Client: My target is an SCP2 domain-containing protein from Actinomycetota: MSKFLSEEWASEATDALNSHEGFKNAIGAADLGIQFNTTDAPDGEVDYYLQTSGGNATLALGELEGADVTVKQSYDTAAAIAKGELNTQTAFMTGKLKVSGNLAKLMMHQSAIQQWSAAVSDMEVEF

The starting minibinder is: DEEKLFYLPVLYHKVEDEEDRRRIRELFFRIVEYEERGATEEDRREYERPFQRFKEKYERLFQ

This is the structural model for those sequences.
């Protein structure tokens, strides 16, 4: 069991993404960078990113230089999505996820975003 | 119809026309409602046409 948004969580999520056939098929060889800025976490602000390259994904804490897309979210929003209590697309529609950057590129990779949820669904996470 | 549920929020945040923004938001939640009940082929046909109209009207925003 890893603490949500911790280094351990990011490492476990990375392994889950790279082991999930649906997610790997969805990203192919694409280069995609998504920055997440999360406010009001128990330990303050947490930044993390997803980066795909060469058929592999990395989820890691910190800032990704040159990210294609930036997502700003509260901890409560991020946690609700991770728990399956809030649909990601509904959160986006209602402004709970504030998304900026190359939205066309994000749309191109929508299946990867959906497969992300499936890939990490069995992770045991402490909130 | 997960494609539409991802596309409509993107469109909503790019479109400036307030009436179209309202209609896009309404369409999004109607699709959510139908999918929660187990959308039929008939339900999907009902929202497919307005979805395509918005996609065509605003396709330049994605170029």
């Amino acid at each position: 069991m890893s603490k949500f948004l911790s280094e351990e969580w990011a490492s476990e999520a990375t392994d889950a993404l790279n082991s999930h056939e649906g997610f790997k098929n969805a990203i192919g060889a694409a280069d995609l960078g998504i920055q997440f800025n999360t406010t009001d976490a128990p330990d303050g602000e947490v930044d993390y990113y997803l980066q795909t390259s060469g058929g592999n994904a990395t989820l890691a804490l910190g800032e990704l230089e040159g990210a294609d897309v930036t997502v700003k979210q509260s901890y409560d929003t991020a946690a609700a999505i991770a728990k399956g209590e809030l649909n990601t697309q509904t959160a986006f529609m209602t402004g709970k996820l504030k998304v900026s950057g190359n939205l066309a590129k994000l749309m191109m990779h929508q299946s990867a975003i959906q497969q992300w949820s499936a890939a990490v669904s069995d992770m045991e996470v402490e909130f | 119809d997960e494609e539409k549920l991802f596309y409509l929020p993107v469109l909503y945040h790019k479109v400036e026309d307030e009436e179209d923004r309202r209609r896009i938001r309404e369409l999004f939640f109607r699709i959510v409602e139908y999918e929660e009940r187990g959308a039929t082929e008939e339900d999907r046909r009902e929202y497919e046409r307005p979805f395509q109209r918005f996609k065509e009207k605003y396709e330049r925003l994605f170029q």

Where do they meet?

Consultant: On a helical patch of the target, where hydrophobic Phe92, Met93, Leu103, Leu106 and Met107 lie alongside polar Gln89, Thr90, Gln110 and Gln114. The binder covers it with its first two helices. All structures and binding effects here are model predictions, not experimental findings. Each design is compared with the parent, the best design so far.

Client: Take F6K/K14I. Binder Phe6 rests against target Gln89, Leu106, Met107 and Gln110, while Lys14 grazes Leu103. Would this design be preferred over the parent?

Consultant: No, the parent is predicted to bind far better, and the variant cannot be placed reliably. Putting a charge into Phe6's partly hydrophobic seat is a likely cost, though Ile14 may contribute.

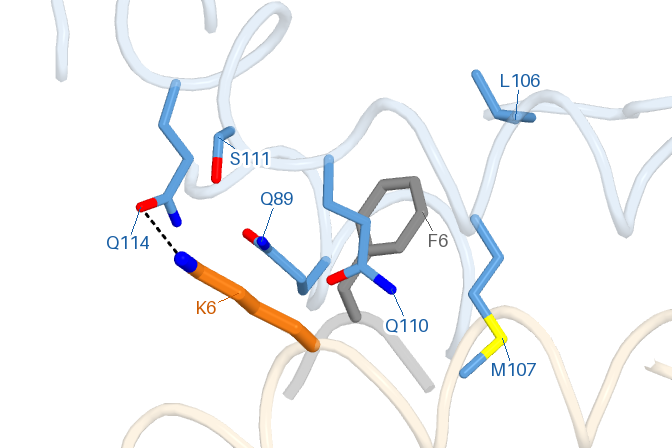
F6K amid target Gln89, Leu106, Met107 and Gln110, with the old side chain gray, the new one orange and target residues blue. Throughout, dashed lines are the polar contacts of just the one model drawn; the text goes by what most predictions agree on, which may be fewer bonds.

Client: In L5Y/Y7E, binder Leu5 starts against target Gln89 and Tyr7 against Met107. Is this tighter or looser?

Consultant: Much looser in the prediction, with an uncertain binding position. Glutamate is a poor partner for methionine's greasy side chain, and tyrosine may be too bulky at position 5.

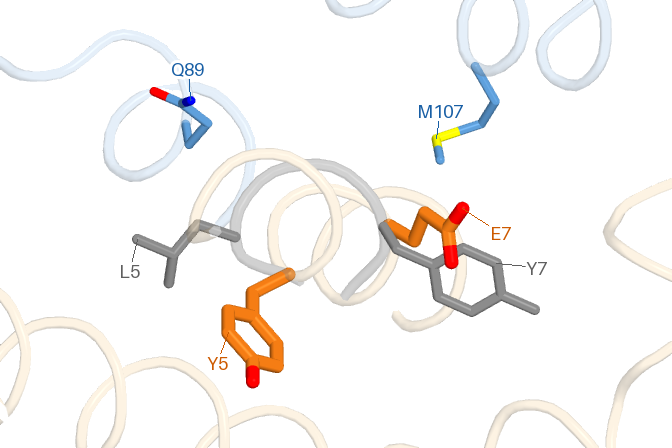
L5Y/Y7E laid onto the parent's pose, with target Gln89 and Met107.

Client: E2R/F6H replaces binder Glu2, which touches target Gln114, and Phe6 again. Does it make a weaker binder?

Consultant: Yes, far weaker as modelled, and no dependable complex emerges. Histidine keeps a ring but is probably too polar for Leu106 and Met107. The charge reversal at position 2 could also matter.

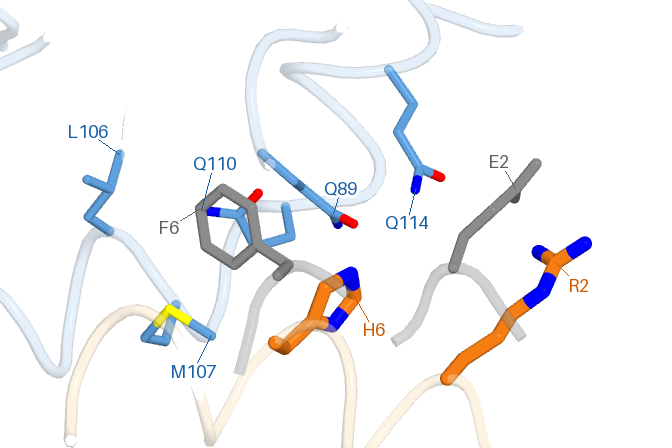
E2R/F6H near target Leu106, Met107, Gln110 and Gln114.

Client: Does L5T/F6M undermine the parent, given Leu5's contact with target Gln89 and Phe6's reach from there to Gln110?

Consultant: No, it is predicted to keep pace, so the parent stays. Thr5 still meets Gln89, while Met6 holds Met107 and Gln110 but loses Gln89 and Leu106. This suggests that hydrophobic character matters more at position 6 than a ring does.

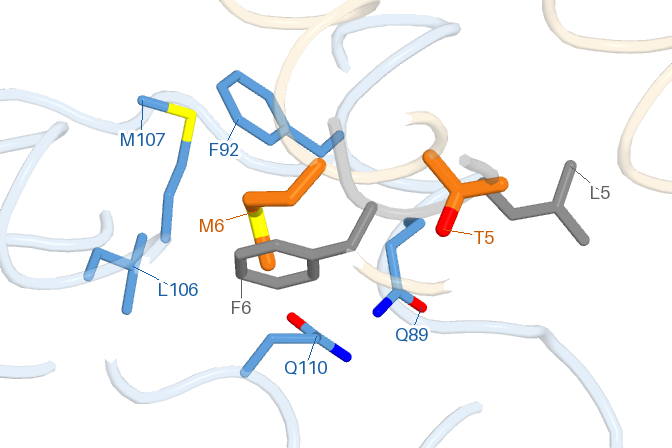
L5T/F6M with target Gln89, Leu106, Met107 and Gln110.

Client: In the binder's second helix, Phe28 and Phe29 both contact target Thr90 and Met93, and Phe28 also reaches Gln89. Would F28R/F29A be preferred?

Consultant: No, predictions favor the parent by a wide margin and leave the variant's placement unresolved. Trading both rings for a charge and a methyl group probably strips hydrophobic cover from Met93.

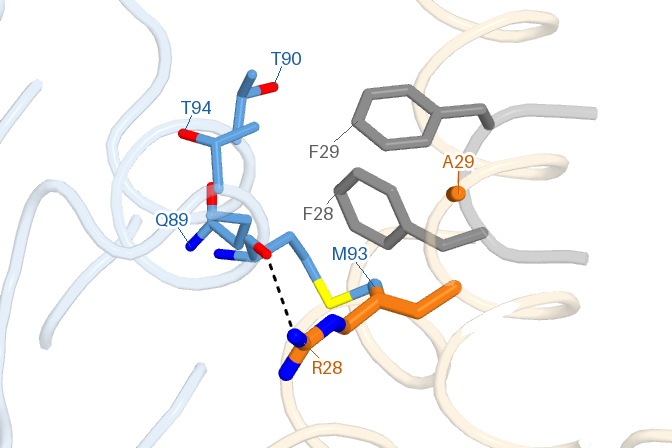
F28R/F29A opposite target Gln89, Thr90 and Met93.

Client: E2N/P9V changes binder Glu2, beside target Gln114, and Pro9, against Phe92 and Met93. Tighter or looser?

Consultant: Far looser, the model says, with no trustworthy arrangement. Valine branches right next to the backbone and may crowd those target side chains, but this pair alone cannot assign blame.

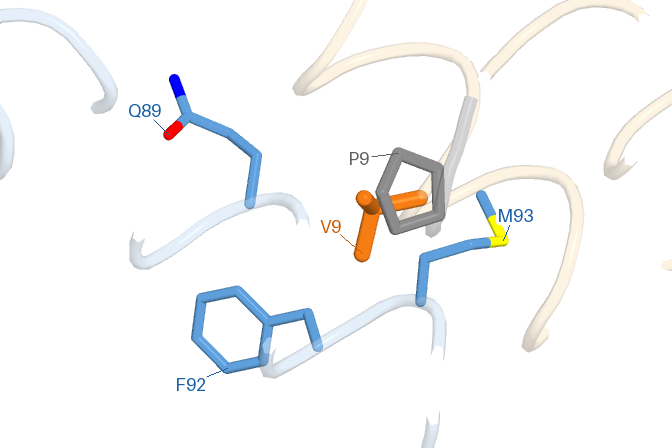
P9V beside target Gln89, Phe92 and Met93.

Client: Would L5Q/F29P weaken binding? Binder Leu5 meets target Gln89, and Phe29 meets Thr90 and Met93.

Consultant: Yes, predicted binding is much weaker, and the binder's position is unclear. Proline removes the ring and lacks the backbone NH that a helix uses, so it may distort the second helix. Gln5's share is unknown.

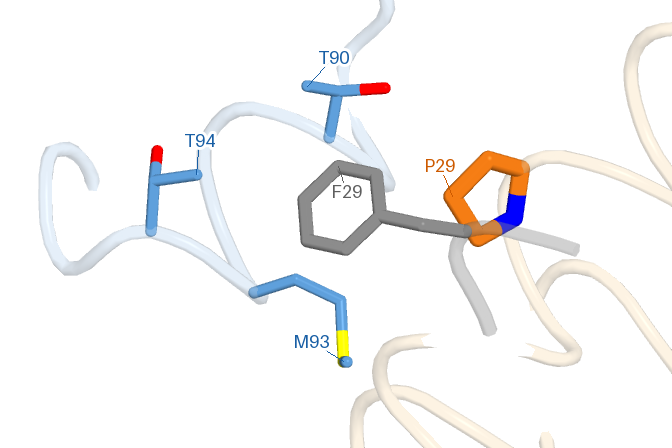
F29P near target Thr90, Met93 and Thr94.

Client: L5F/Y12F alters binder Leu5, at target Gln89, and Tyr12, at Met93. Does it undermine the parent?

Consultant: Yes, the computed result is plainly worse, though less severe than the earlier losses. Without a reliable structure, I can only suggest that a ring fits poorly at position 5 or that Tyr12's hydroxyl is useful.

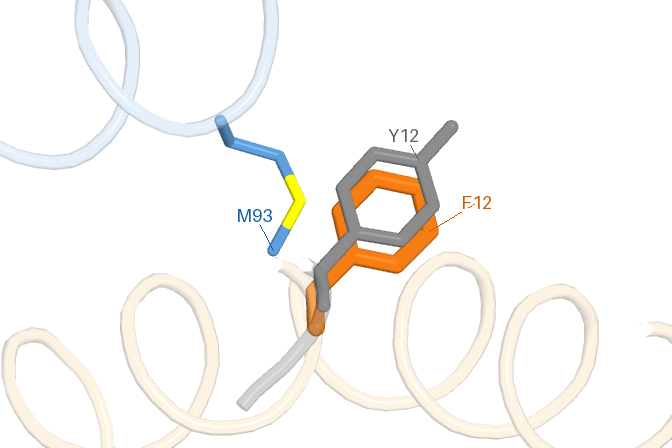
Y12F next to target Met93.

Client: Binder Val10 sits among target Phe92, Leu103 and Met107, and Phe28 lies across Gln89, Thr90 and Met93. Would V10F/F28W be preferred?

Consultant: No, the parent is expected to bind far better, and the variant finds no convincing fit. Both replacements are larger, so either may overfill a space that is already well occupied.

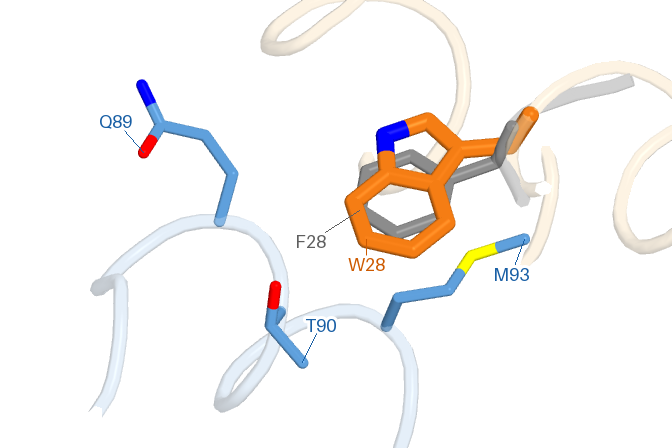
F28W facing target Gln89, Thr90 and Met93.

Client: E2N/P9A returns to binder Glu2, at target Gln114, and Pro9, at Phe92 and Met93. Tighter or looser?

Consultant: Tighter by prediction, and it becomes the parent. Asn2 hydrogen-bonds to Gln114, and Ala9 keeps proline's partners. Binder Phe6 gains Phe92, while Val10 loses Leu103. Since this differs from E2N/P9V only at position 9, alanine is clearly favored over valine, probably for being small and suited to a helix. How much of the gain over the start comes from Asn2 remains open.

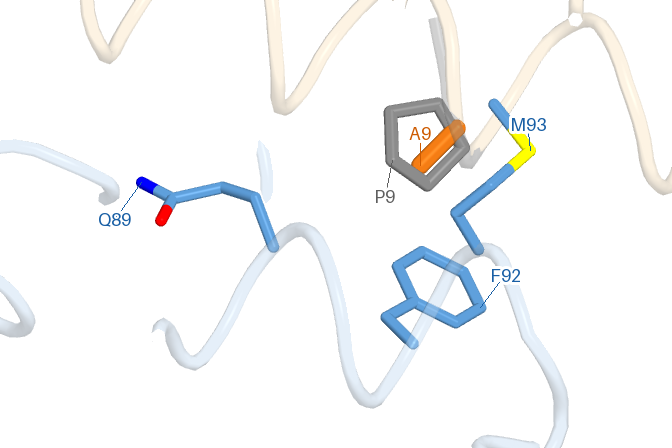
P9A beside target Gln89, Phe92 and Met93.

Client: Binder Asn2 now bonds to target Gln114, and Glu3 leans on Gln110. Does N2S/E3S make a weaker binder?

Consultant: Not weaker, just about equivalent in the model, so the parent stays. Ser2 keeps the hydrogen bond without the packing, and Ser3 only skims Gln110. Small polar residues apparently suffice at this edge.

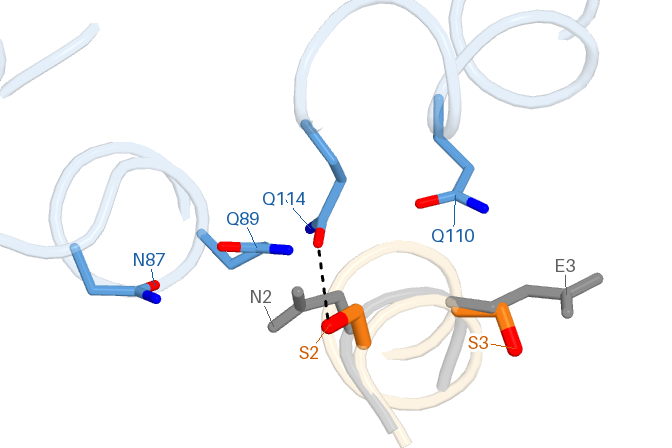
N2S/E3S near target Gln110 and Gln114.

Client: Binder Lys14 only brushes target Leu103, and Glu36 has no lasting contact with the target. Does K14M/E36K undermine the parent?

Consultant: No, it is predicted to build on it, and both changes carry forward. Met14 settles against Leu103, while Lys36 makes no consistent contact. Elsewhere, binder Phe62 gains target Ala104, Phe6 loses Phe92, and Phe29 loses Thr90. Giving leucine a nonpolar neighbor is a plausible explanation, but the two changes are never separated.

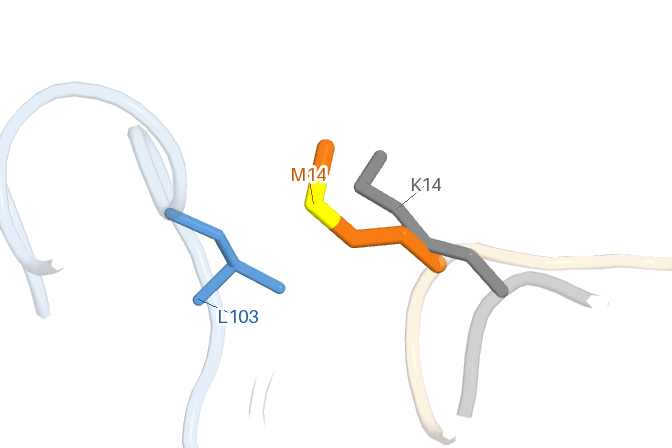
K14M beside target Leu103.

Client: Would F28H/F29Y be preferred? Binder Phe28 covers target Gln89, Thr90 and Met93, while Phe29 now touches just Met93.

Consultant: No, the parent has far better modelled binding. His28 keeps Gln89 and Met93 but loses Thr90, and Tyr29 has no stable hold on the target, although binder Phe6 regains Phe92. Rings alone seem insufficient here, and the added polarity probably suits Met93 poorly.

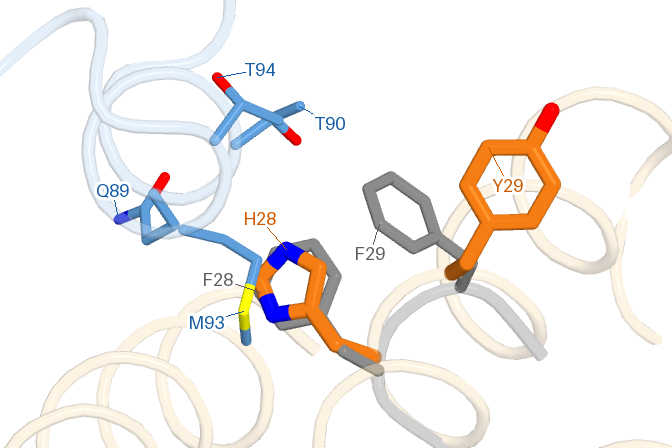
F28H/F29Y opposite target Gln89, Thr90 and Met93.

Client: In E3K/I24R, binder Glu3 starts against target Gln110, and Ile24 lightly touches Met93. Tighter or looser?

Consultant: Much looser as computed, with no well-defined complex. Arg24 may bring charge too near Met93 or disturb the binder's own packing, and Lys3 could add to the cost.

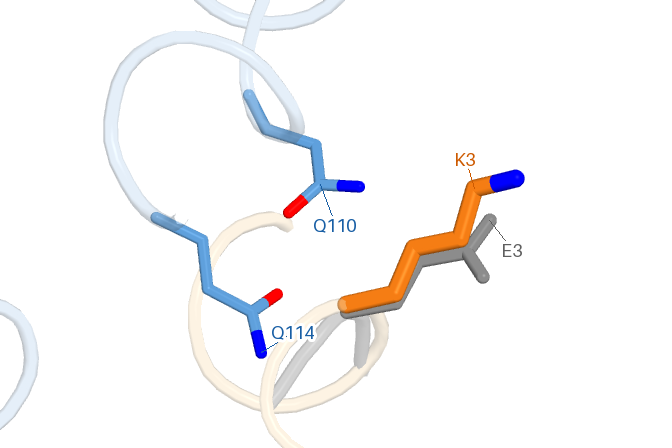
E3K near target Gln110 and Gln114.

Client: Does E3Y alone weaken binding, by replacing the binder glutamate that meets target Gln110?

Consultant: Not weaker; it is predicted to be stronger, and becomes the parent. Tyr3 keeps Gln110 and adds Met107. As a lone change it earns the credit, probably because its ring covers methionine while its hydroxyl tolerates the polar edge.

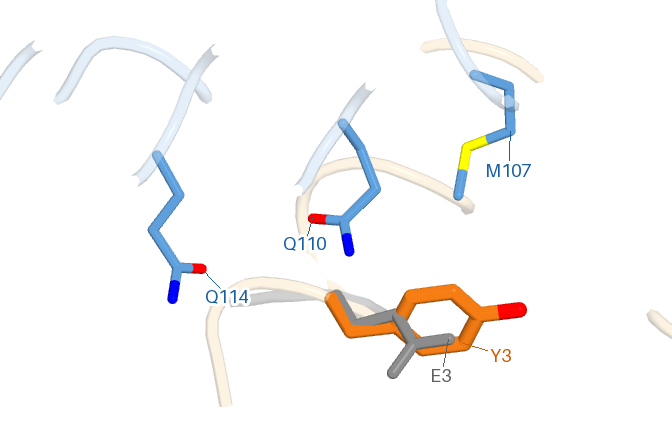
E3Y with target Met107, Gln110 and Gln114.

Client: Leu61, in the binder's third helix, is at the fringe of target Ala104. Does L61F undermine the parent?

Consultant: No, predicted binding stays about level, so leucine remains. Phe61 is just as marginal a neighbor of Ala104, so the extra bulk seems to add little.

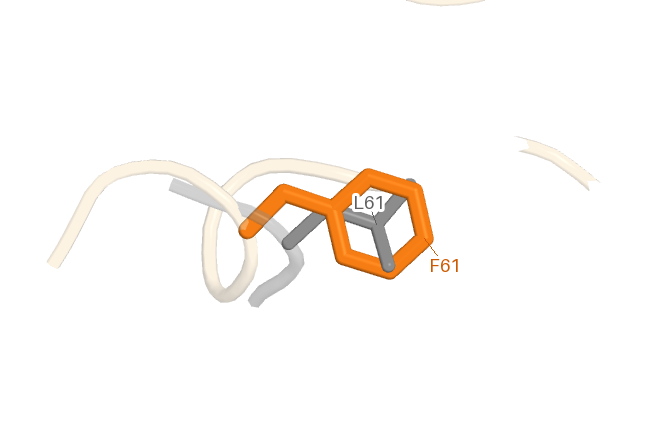
L61F, with no target residue close enough to be drawn.

Client: Binder Tyr3 lies against target Met107 and Gln110, and Leu8 just grazes Met93. Would Y3L/L8K be preferred?

Consultant: No, the parent is predicted to bind far better, and the variant's docking is uncertain. Losing tyrosine may cost something, but the earlier Glu3 and Ser3 designs both form complexes. That casts suspicion on Lys8 near Met93, without isolating it.

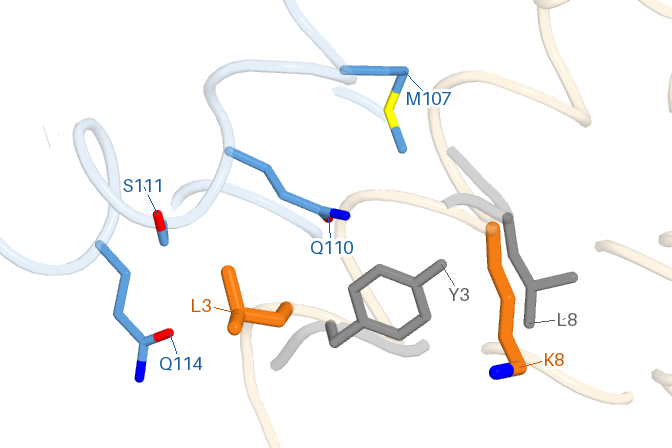
Y3L/L8K with target Met107, Gln110 and Gln114.

Client: Which design comes out best overall?

Consultant: The one carrying E2N/E3Y/P9A/K14M/E36K, predicted to bind far better than the start, with a confidently modelled interface. In it, binder Val10 again meets target Leu103, and Phe62 reaches both Ala104 and Met107.

Its sequence is: DNYKLFYLAVLYHMVEDEEDRRRIRELFFRIVEYEKRGATEEDRREYERPFQRFKEKYERLFQ

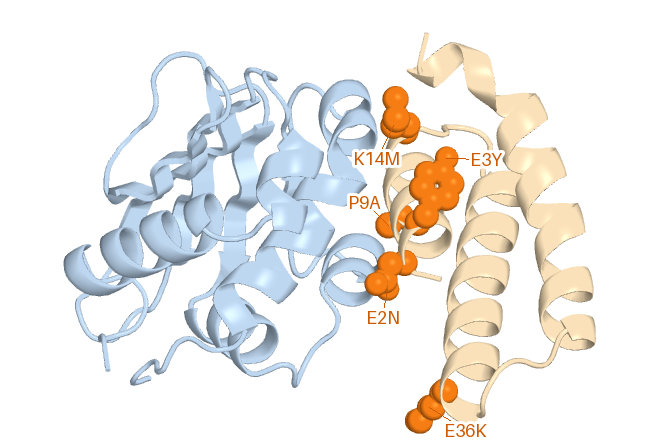
The final complex, with the target pale blue, the binder pale orange and side chains that differ from the start as orange spheres.

Client: So what does this target want from a binder?

Consultant: The predictions favor well-fitted hydrophobic cover with a polar edge. On the binder's first helix, that means Phe6, or possibly methionine, at target Met107 and Gln110, with Tyr3 and Tyr7 also against Met107. Small Ala9 and modest Val10 fit at target Phe92, and nonpolar Met14 meets Leu103. Binder His13 hydrogen-bonds to the Phe92 backbone throughout the move from starting to final design, though it is never varied.

Target Met93 is best surrounded by binder Tyr12, Arg25 and the nonpolar rings of Phe28 and Phe29. At the edge, asparagine or serine at binder position 2 can hydrogen-bond to target Gln114, and leucine or threonine at position 5 can meet Gln89.

The predictions disfavor valine at binder position 9. They also argue against charged or polar replacements at 6, 28 and 29, new charges at 7, 8 and 24, larger rings at 5, 10 and 28, and proline at 29. Those warnings are less certain, because each comes from paired changes.